# Designing a minibinder for a MobA/MobL protein

The target is a MobA/MobL protein domain-containing protein from Erythrobacteraceae.

Target sequence: MTLDTIHEQKESRLADTLRRSAIPPFTASPIMPPDPTDPKRELLRKTHRTAVASALYITRTEGEDWLGPLPNAYMAKADDLVASGRRHPIQNFPPQFRAGRLIWEEADAAAARDPAEAAAVHVIVGLLGIAPEQWRPLLERFIDDHLVIKGMLVDWAIHSKRDDAGGWATHPHAHMIVTARRYRSDMKKGQRQRTWLYSARQIDQLEDAWLAATGLQRLPLAA

Starting minibinder: MKVIMERIEERLKFLIEKLKKGGSEKYKKNVDELTKNEKIKSILKSLIEAVKENPEGVDVFKVLEKVSELDIDESFEIEFVLIILVY

All structures and outcomes here are model predictions, untested by experiment.

## 1. N30->E

Is N30->E, in the binder's helix 2, neutral for predicted binding?

Result: No, it is strongly detrimental. N30 rests against target A73, whereas the mutant cannot be placed reliably on the target. Glutamate adds length and charge, but the contacts do not explain so large a loss. The starting design remains the current lead.

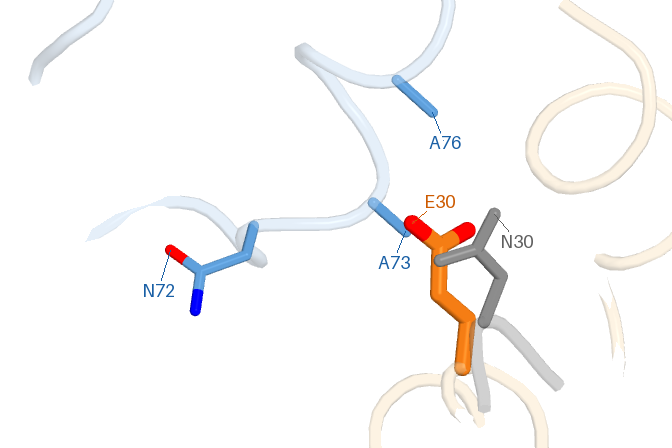
N30->E overlaid on the earlier pose near target N72, A73 and A76, with the old side chain gray, the new one orange and target residues blue. These views use one predicted model apiece and draw its polar contacts as dashes; the discussion ignores those that don't recur across predictions.

## 2. F61->V

Would F61->V, in helix 4, tighten or loosen the modelled grip?

Result: Loosen it. Neither residue touches the target consistently, yet the binder shifts. Binder R11 loses its hydrogen bond to target T27, while binder R7 gains a salt bridge with target D204. The smaller side chain may act indirectly, by altering the binder's own packing. F61 stays.

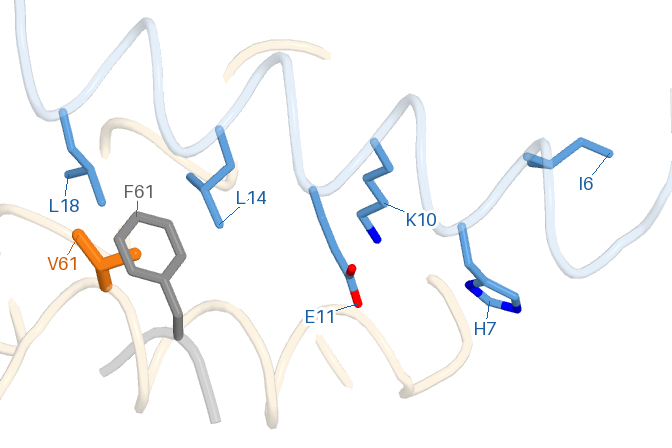
F61->V with target residues including H7, K10 and L14.

## 3. E33->D and E77->W

True or false: E33->D in helix 2 and E77->W in helix 5 would cost predicted binding.

Result: True, a great deal. In the current lead, E33 hydrogen-bonds to the backbone of target A73 and E77 lies against target T47. The mutant has no dependable pose and is dropped. Aspartate may be too short or tryptophan too bulky; the pair cannot tell us which.

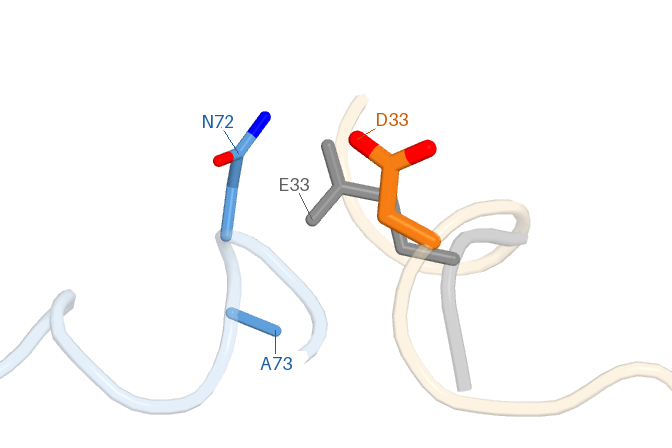
E33->D overlaid on the earlier pose beside target N72 and A73.

## 4. E9->D and Y87->I

What would you expect from E9->D in helix 1 with Y87->I at the binder's C-terminus?

Result: Expect far weaker binding, with no convincing placement. E9 has no lasting target contact, but Y87 nestles against target I124, H173 and H175 and makes backbone hydrogen bonds with target R60, H159 and H173. Losing the ring is a plausible cause, though it is not isolated. Neither mutation is kept.

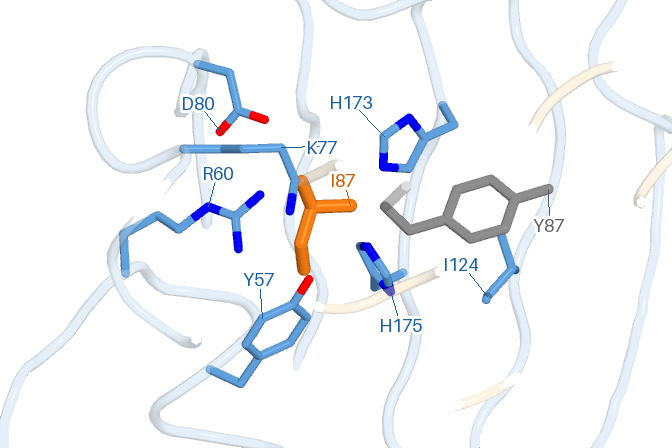
Y87->I overlaid on the earlier pose near target R60, I124, H173 and H175.

## 5. R7->K and R11->K

Are R7->K and R11->K, both in helix 1, neutral for predicted binding?

Result: No, together they are beneficial. R7 only grazes target T27 and S29, whereas K7 hydrogen-bonds to the backbone of target A28. K11 preserves the hydrogen bond to target T27, although binder M1 leaves target I203. Lysine keeps the positive charge, and its smaller tip may fit this strand better. This design becomes the current lead.

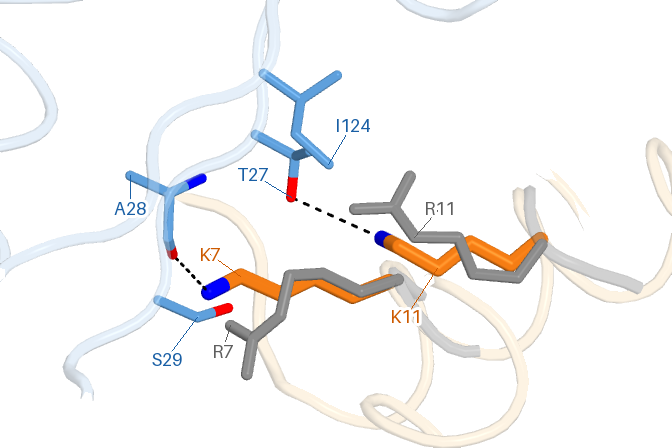
R7->K and R11->K with target T27, A28, S29 and I124.

## 6. E33->Q and L85->Q

Would E33->Q in helix 2 and L85->Q in helix 5 tighten or loosen the predicted grip?

Result: Loosen it greatly, leaving no reliable pose. E33 bonds to target A73, and L85 makes a backbone hydrogen bond with target K77. Glutamine could support both, so the loss may instead reflect removing charge at 33 or hydrophobicity at 85. Both mutations are discarded.

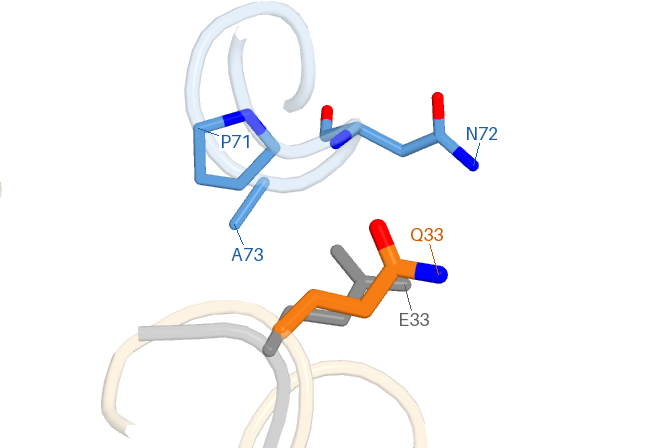
E33->Q overlaid on the earlier pose by target P71, N72 and A73.

## 7. L85->I

True or false: L85->I would cost the binder some predicted binding.

Result: False; it stays about the same. The backbone hydrogen bond with target K77 survives, and binder F76 picks up a contact with target T47. One hydrophobic side chain apparently stands in for another. With no clear gain, the current lead keeps L85.

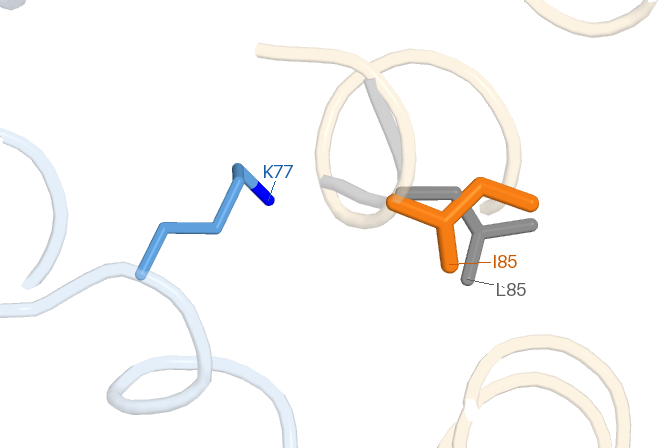
L85->I beside target K77.

## 8. F14->A and F80->L

What would you expect from F14->A in helix 1 together with F80->L in helix 5?

Result: Expect much weaker binding. F14 presses against target I23 and F80 against target R49, and without these rings the binder's placement is uncertain. Smaller side chains probably cover these surfaces less well, though their separate effects are unknown. Both phenylalanines stay.

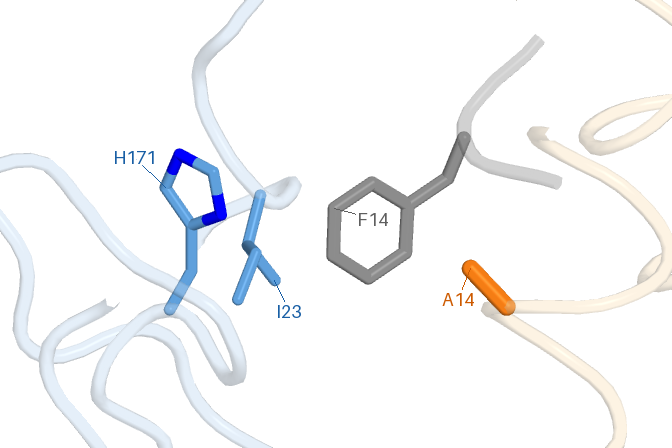
F14->A overlaid on the earlier pose near target I23 and H171.

## 9. L85->K

Is L85->K neutral as far as computed binding goes?

Result: No, it is highly detrimental. L85 has its backbone bond with target K77, while the lysine mutant finds no trustworthy pose. Repulsion from target K77 may contribute, but a preference for hydrophobic side chains would fit the isoleucine, glutamine and lysine designs alike. L85 stays.

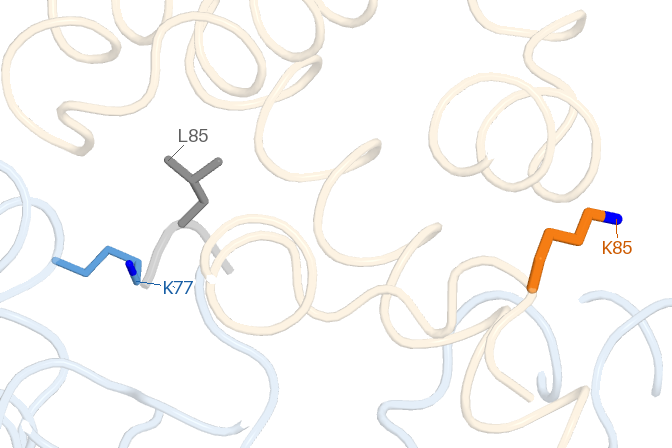
L85->K overlaid on the earlier pose beside target K77.

## 10. K36->D

Would K36->D, in a binder loop, tighten or loosen the modelled grip?

Result: Tighten it. K36 has no regular partner on the target, but D36 forms a salt bridge with target K46. Reversing the charge likely turns an unfavorable neighbor into an attractive one. Binder M1 also regains target I203, and binder E33 settles against target A73. The mutation joins the current lead.

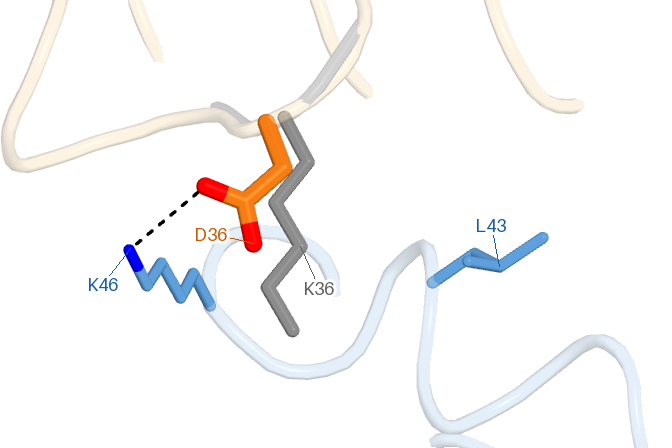
K36->D with target L43 and K46.

## 11. K7->D and E33->P

True or false: K7->D in helix 1 and E33->P in helix 2 would cost predicted binding.

Result: True, the loss is large, and no clear pose emerges. K7 and E33 hydrogen-bond to the target backbone at A28 and A73, respectively. Aspartate cannot donate a hydrogen bond as lysine does, and proline lacks a polar side chain and tends to disrupt helices. Either could be responsible, and neither is kept.

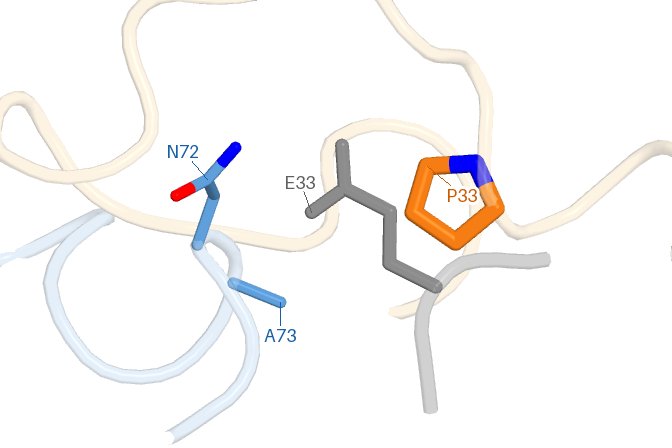
E33->P overlaid on the earlier pose near target N72 and A73.

## 12. N30->M and D36->W

What would you expect from N30->M in helix 2 with D36->W in the loop?

Result: Expect far weaker binding. The binder sits differently: position 30 loses target A73, and W36 lies against target W168 instead of pairing with target K46. Losing the salt bridge may matter, but the two mutations are not separated. The current lead stands.

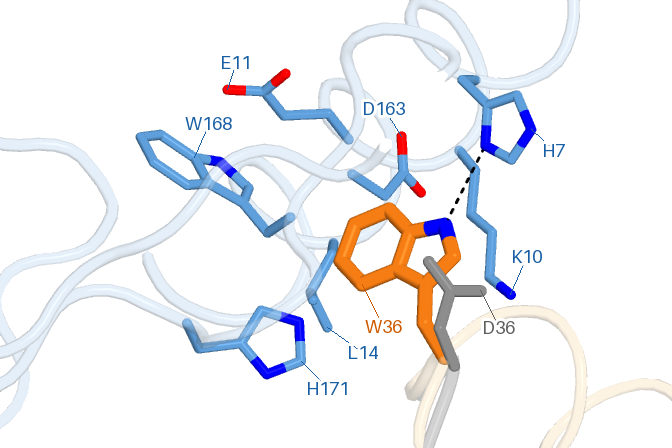
D36->W, with the old binder overlaid on the new pose, near target D163, W168 and H171.

## 13. F14->M and E79->S

Are F14->M in helix 1 and E79->S in helix 5 neutral for predicted binding?

Result: No, they are detrimental. In the current lead, F14 covers target I23 and P24, and E79 hydrogen-bonds to target S29. The mutant adopts another pose, where neither replacement keeps a stable contact. The flat ring, the reach of glutamate or both may help position the binder. The pair is dropped.

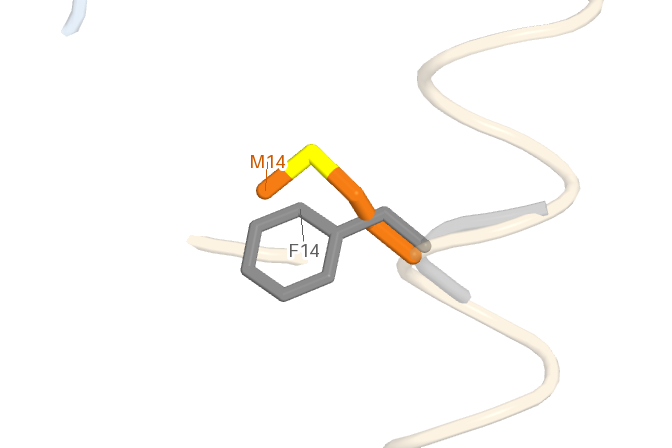
F14->M, with the old binder overlaid on the new pose and no target residue close enough to draw.

## 14. L34->I and I83->T

Would L34->I in helix 2 and I83->T in helix 5 tighten or loosen the computed grip?

Result: Loosen it. L34 fits against target P71, A73 and Y74, and I83 against target I124. In the mutant's altered pose, I34 merely brushes target L18, R19 and A22, while T83 skims target L221. The original patches may prefer leucine's shape or a fully nonpolar residue at 83. Neither mutation is kept.

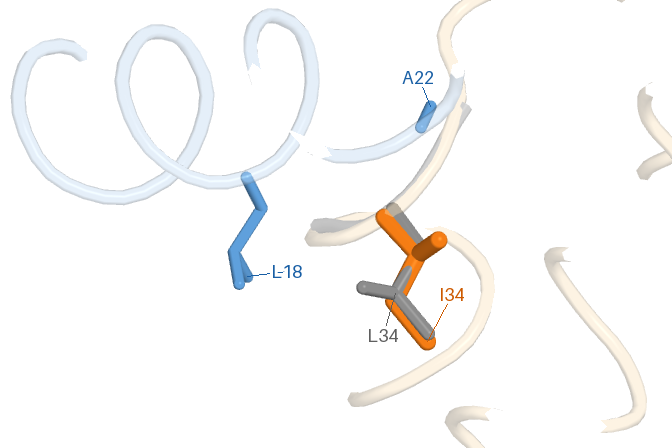
L34->I, with the old binder overlaid on the new pose, near target L18 and A22.

## 15. E77->L

True or false: E77->L, in helix 5, would cost predicted binding.

Result: True, much of it is lost. In the current lead, E77 touches target H48 and makes a backbone hydrogen bond with it; the mutant cannot be placed with confidence. A backbone bond alone does not explain this, but the leucine and earlier tryptophan designs both fit a preference for a polar or acidic residue. E77 stays.

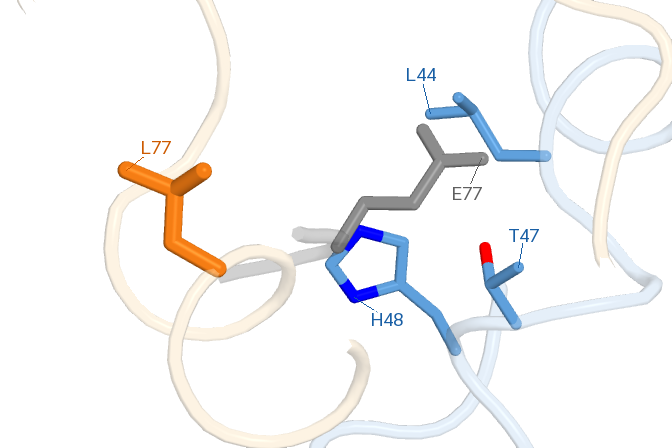
E77->L overlaid on the earlier pose by target L44, T47 and H48.

## 16. V81->Q and Y87->L

What would you expect from V81->Q in helix 5 with Y87->L at the C-terminus?

Result: Expect much weaker binding, with no dependable pose. V81 contacts target T47, and Y87 lies against target I124, H173 and H175. Leucine, like isoleucine earlier, may be a poor substitute for a ring beside histidines, although the larger, polar Q81 could also be responsible. The current lead is unchanged.

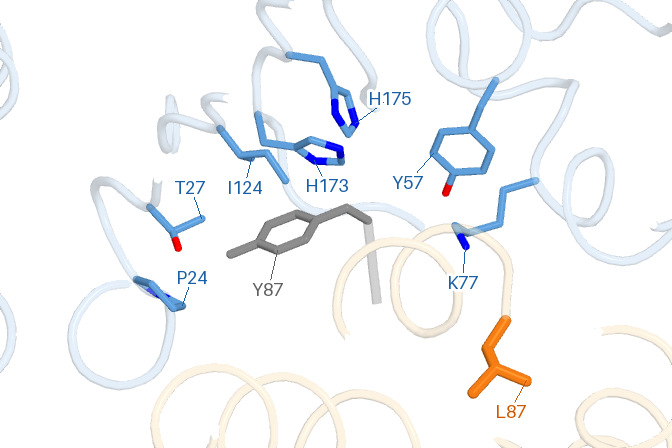
Y87->L overlaid on the earlier pose near target I124, H173 and H175.

## 17. E17->M and N30->E

Are E17->M in helix 1 and N30->E in helix 2 neutral for predicted binding?

Result: No, they are beneficial. E17 hardly reaches target A22, whereas M17 spreads across target R19, A22 and I23, a surface that plausibly suits a flexible, nonpolar chain. E30 contacts target A73 as N30 does. The gain comes despite lost hydrogen bonds from binder K2, L85 and Y87 to target F26, K77 and H159, respectively.

Recall that N30->E alone is strongly detrimental in the starting design. M17 or the intervening mutations may compensate for it, so E30 cannot be assumed to help. Both mutations enter the current lead.

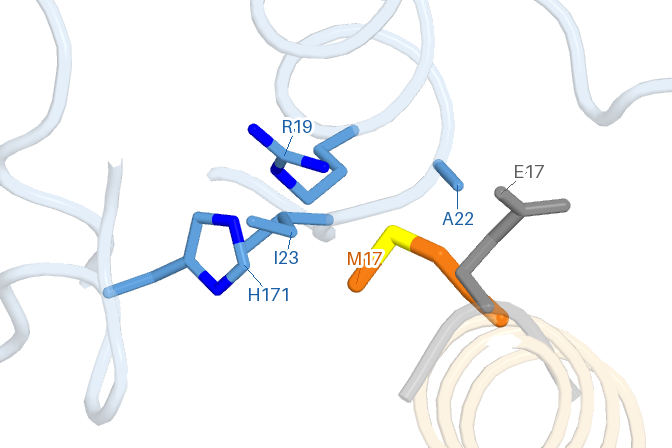
E17->M with target R19, A22, I23 and H171.

## 18. D73->Q and E79->Y

Would D73->Q and E79->Y, both in helix 5, tighten or loosen the predicted grip?

Result: Loosen it greatly. D73 has a salt bridge and a backbone hydrogen bond with target R49; Q73 instead meets target K40 and L43. Y79 rests on target S29, but the hydrogen bond moves from there to target T27. Despite new contacts with target R45 and T47, binder K11 loses target T27, and binder E30 and E33 lose their packing against target A73. Removing two acids may unsettle the wider interface. The pair is dropped.

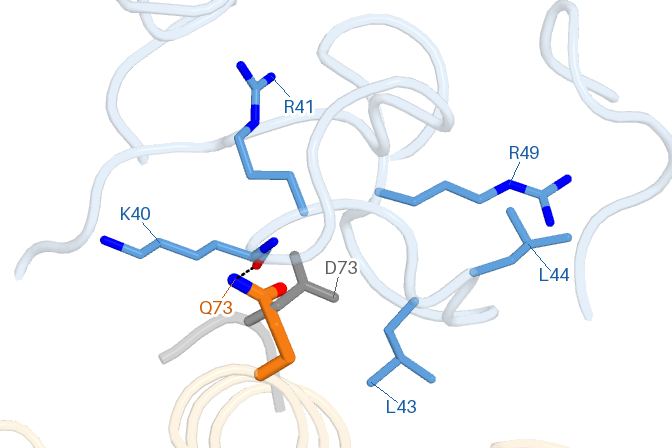
D73->Q with target K40, L43 and R49.

## What this target wants from a binder

Design 17 is the best overall, with far better predicted binding than the start. It carries R7->K, R11->K, E17->M, N30->E and K36->D.

Final sequence: MKVIMEKIEEKLKFLIMKLKKGGSEKYKKEVDELTDNEKIKSILKSLIEAVKENPEGVDVFKVLEKVSELDIDESFEIEFVLIILVY

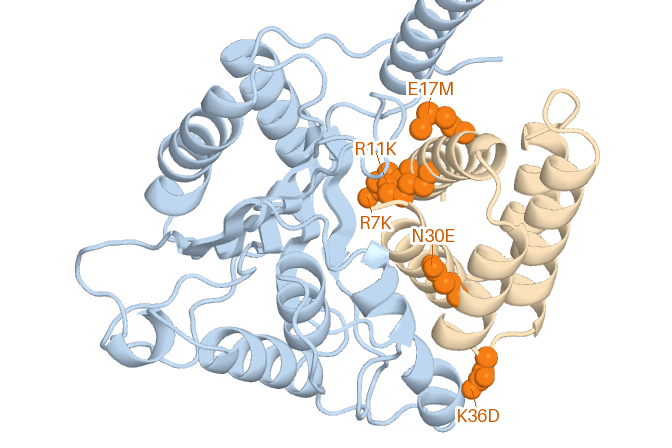
The final complex, with the target pale blue, the binder pale orange and side chains that differ from the start as orange spheres.

The predictions favor hydrophobic contacts spread over three helices and the C-terminus. In helix 1, F14 and M17 cover target I23. In helix 2, L34 meets target A73 and Y74. In helix 5, F80 lies against target H48 and R49, I83 against target I124, and I84 against target Y57 and Y74. The aromatic Y87 meets target I124, H173 and H175. Most of this evidence comes from paired mutations, and I84 is supported by its contacts alone.

Around this core, the predictions favor matched polar groups: acids at binder positions 36 and 73 facing target K46 and R49, lysines at 7 and 11 along target A28 and T27, and glutamates at 33, 77 and 79 bonding to target A73, T47 and S29.

Single mutations argue against leucine at 77, lysine at 85 and valine at 61, even though position 61 has no consistent target contact. Paired mutations caution against removing the interface rings or replacing E33. Glutamate at 30 appears to depend on the rest of the sequence, so judge it in the design where it will be used.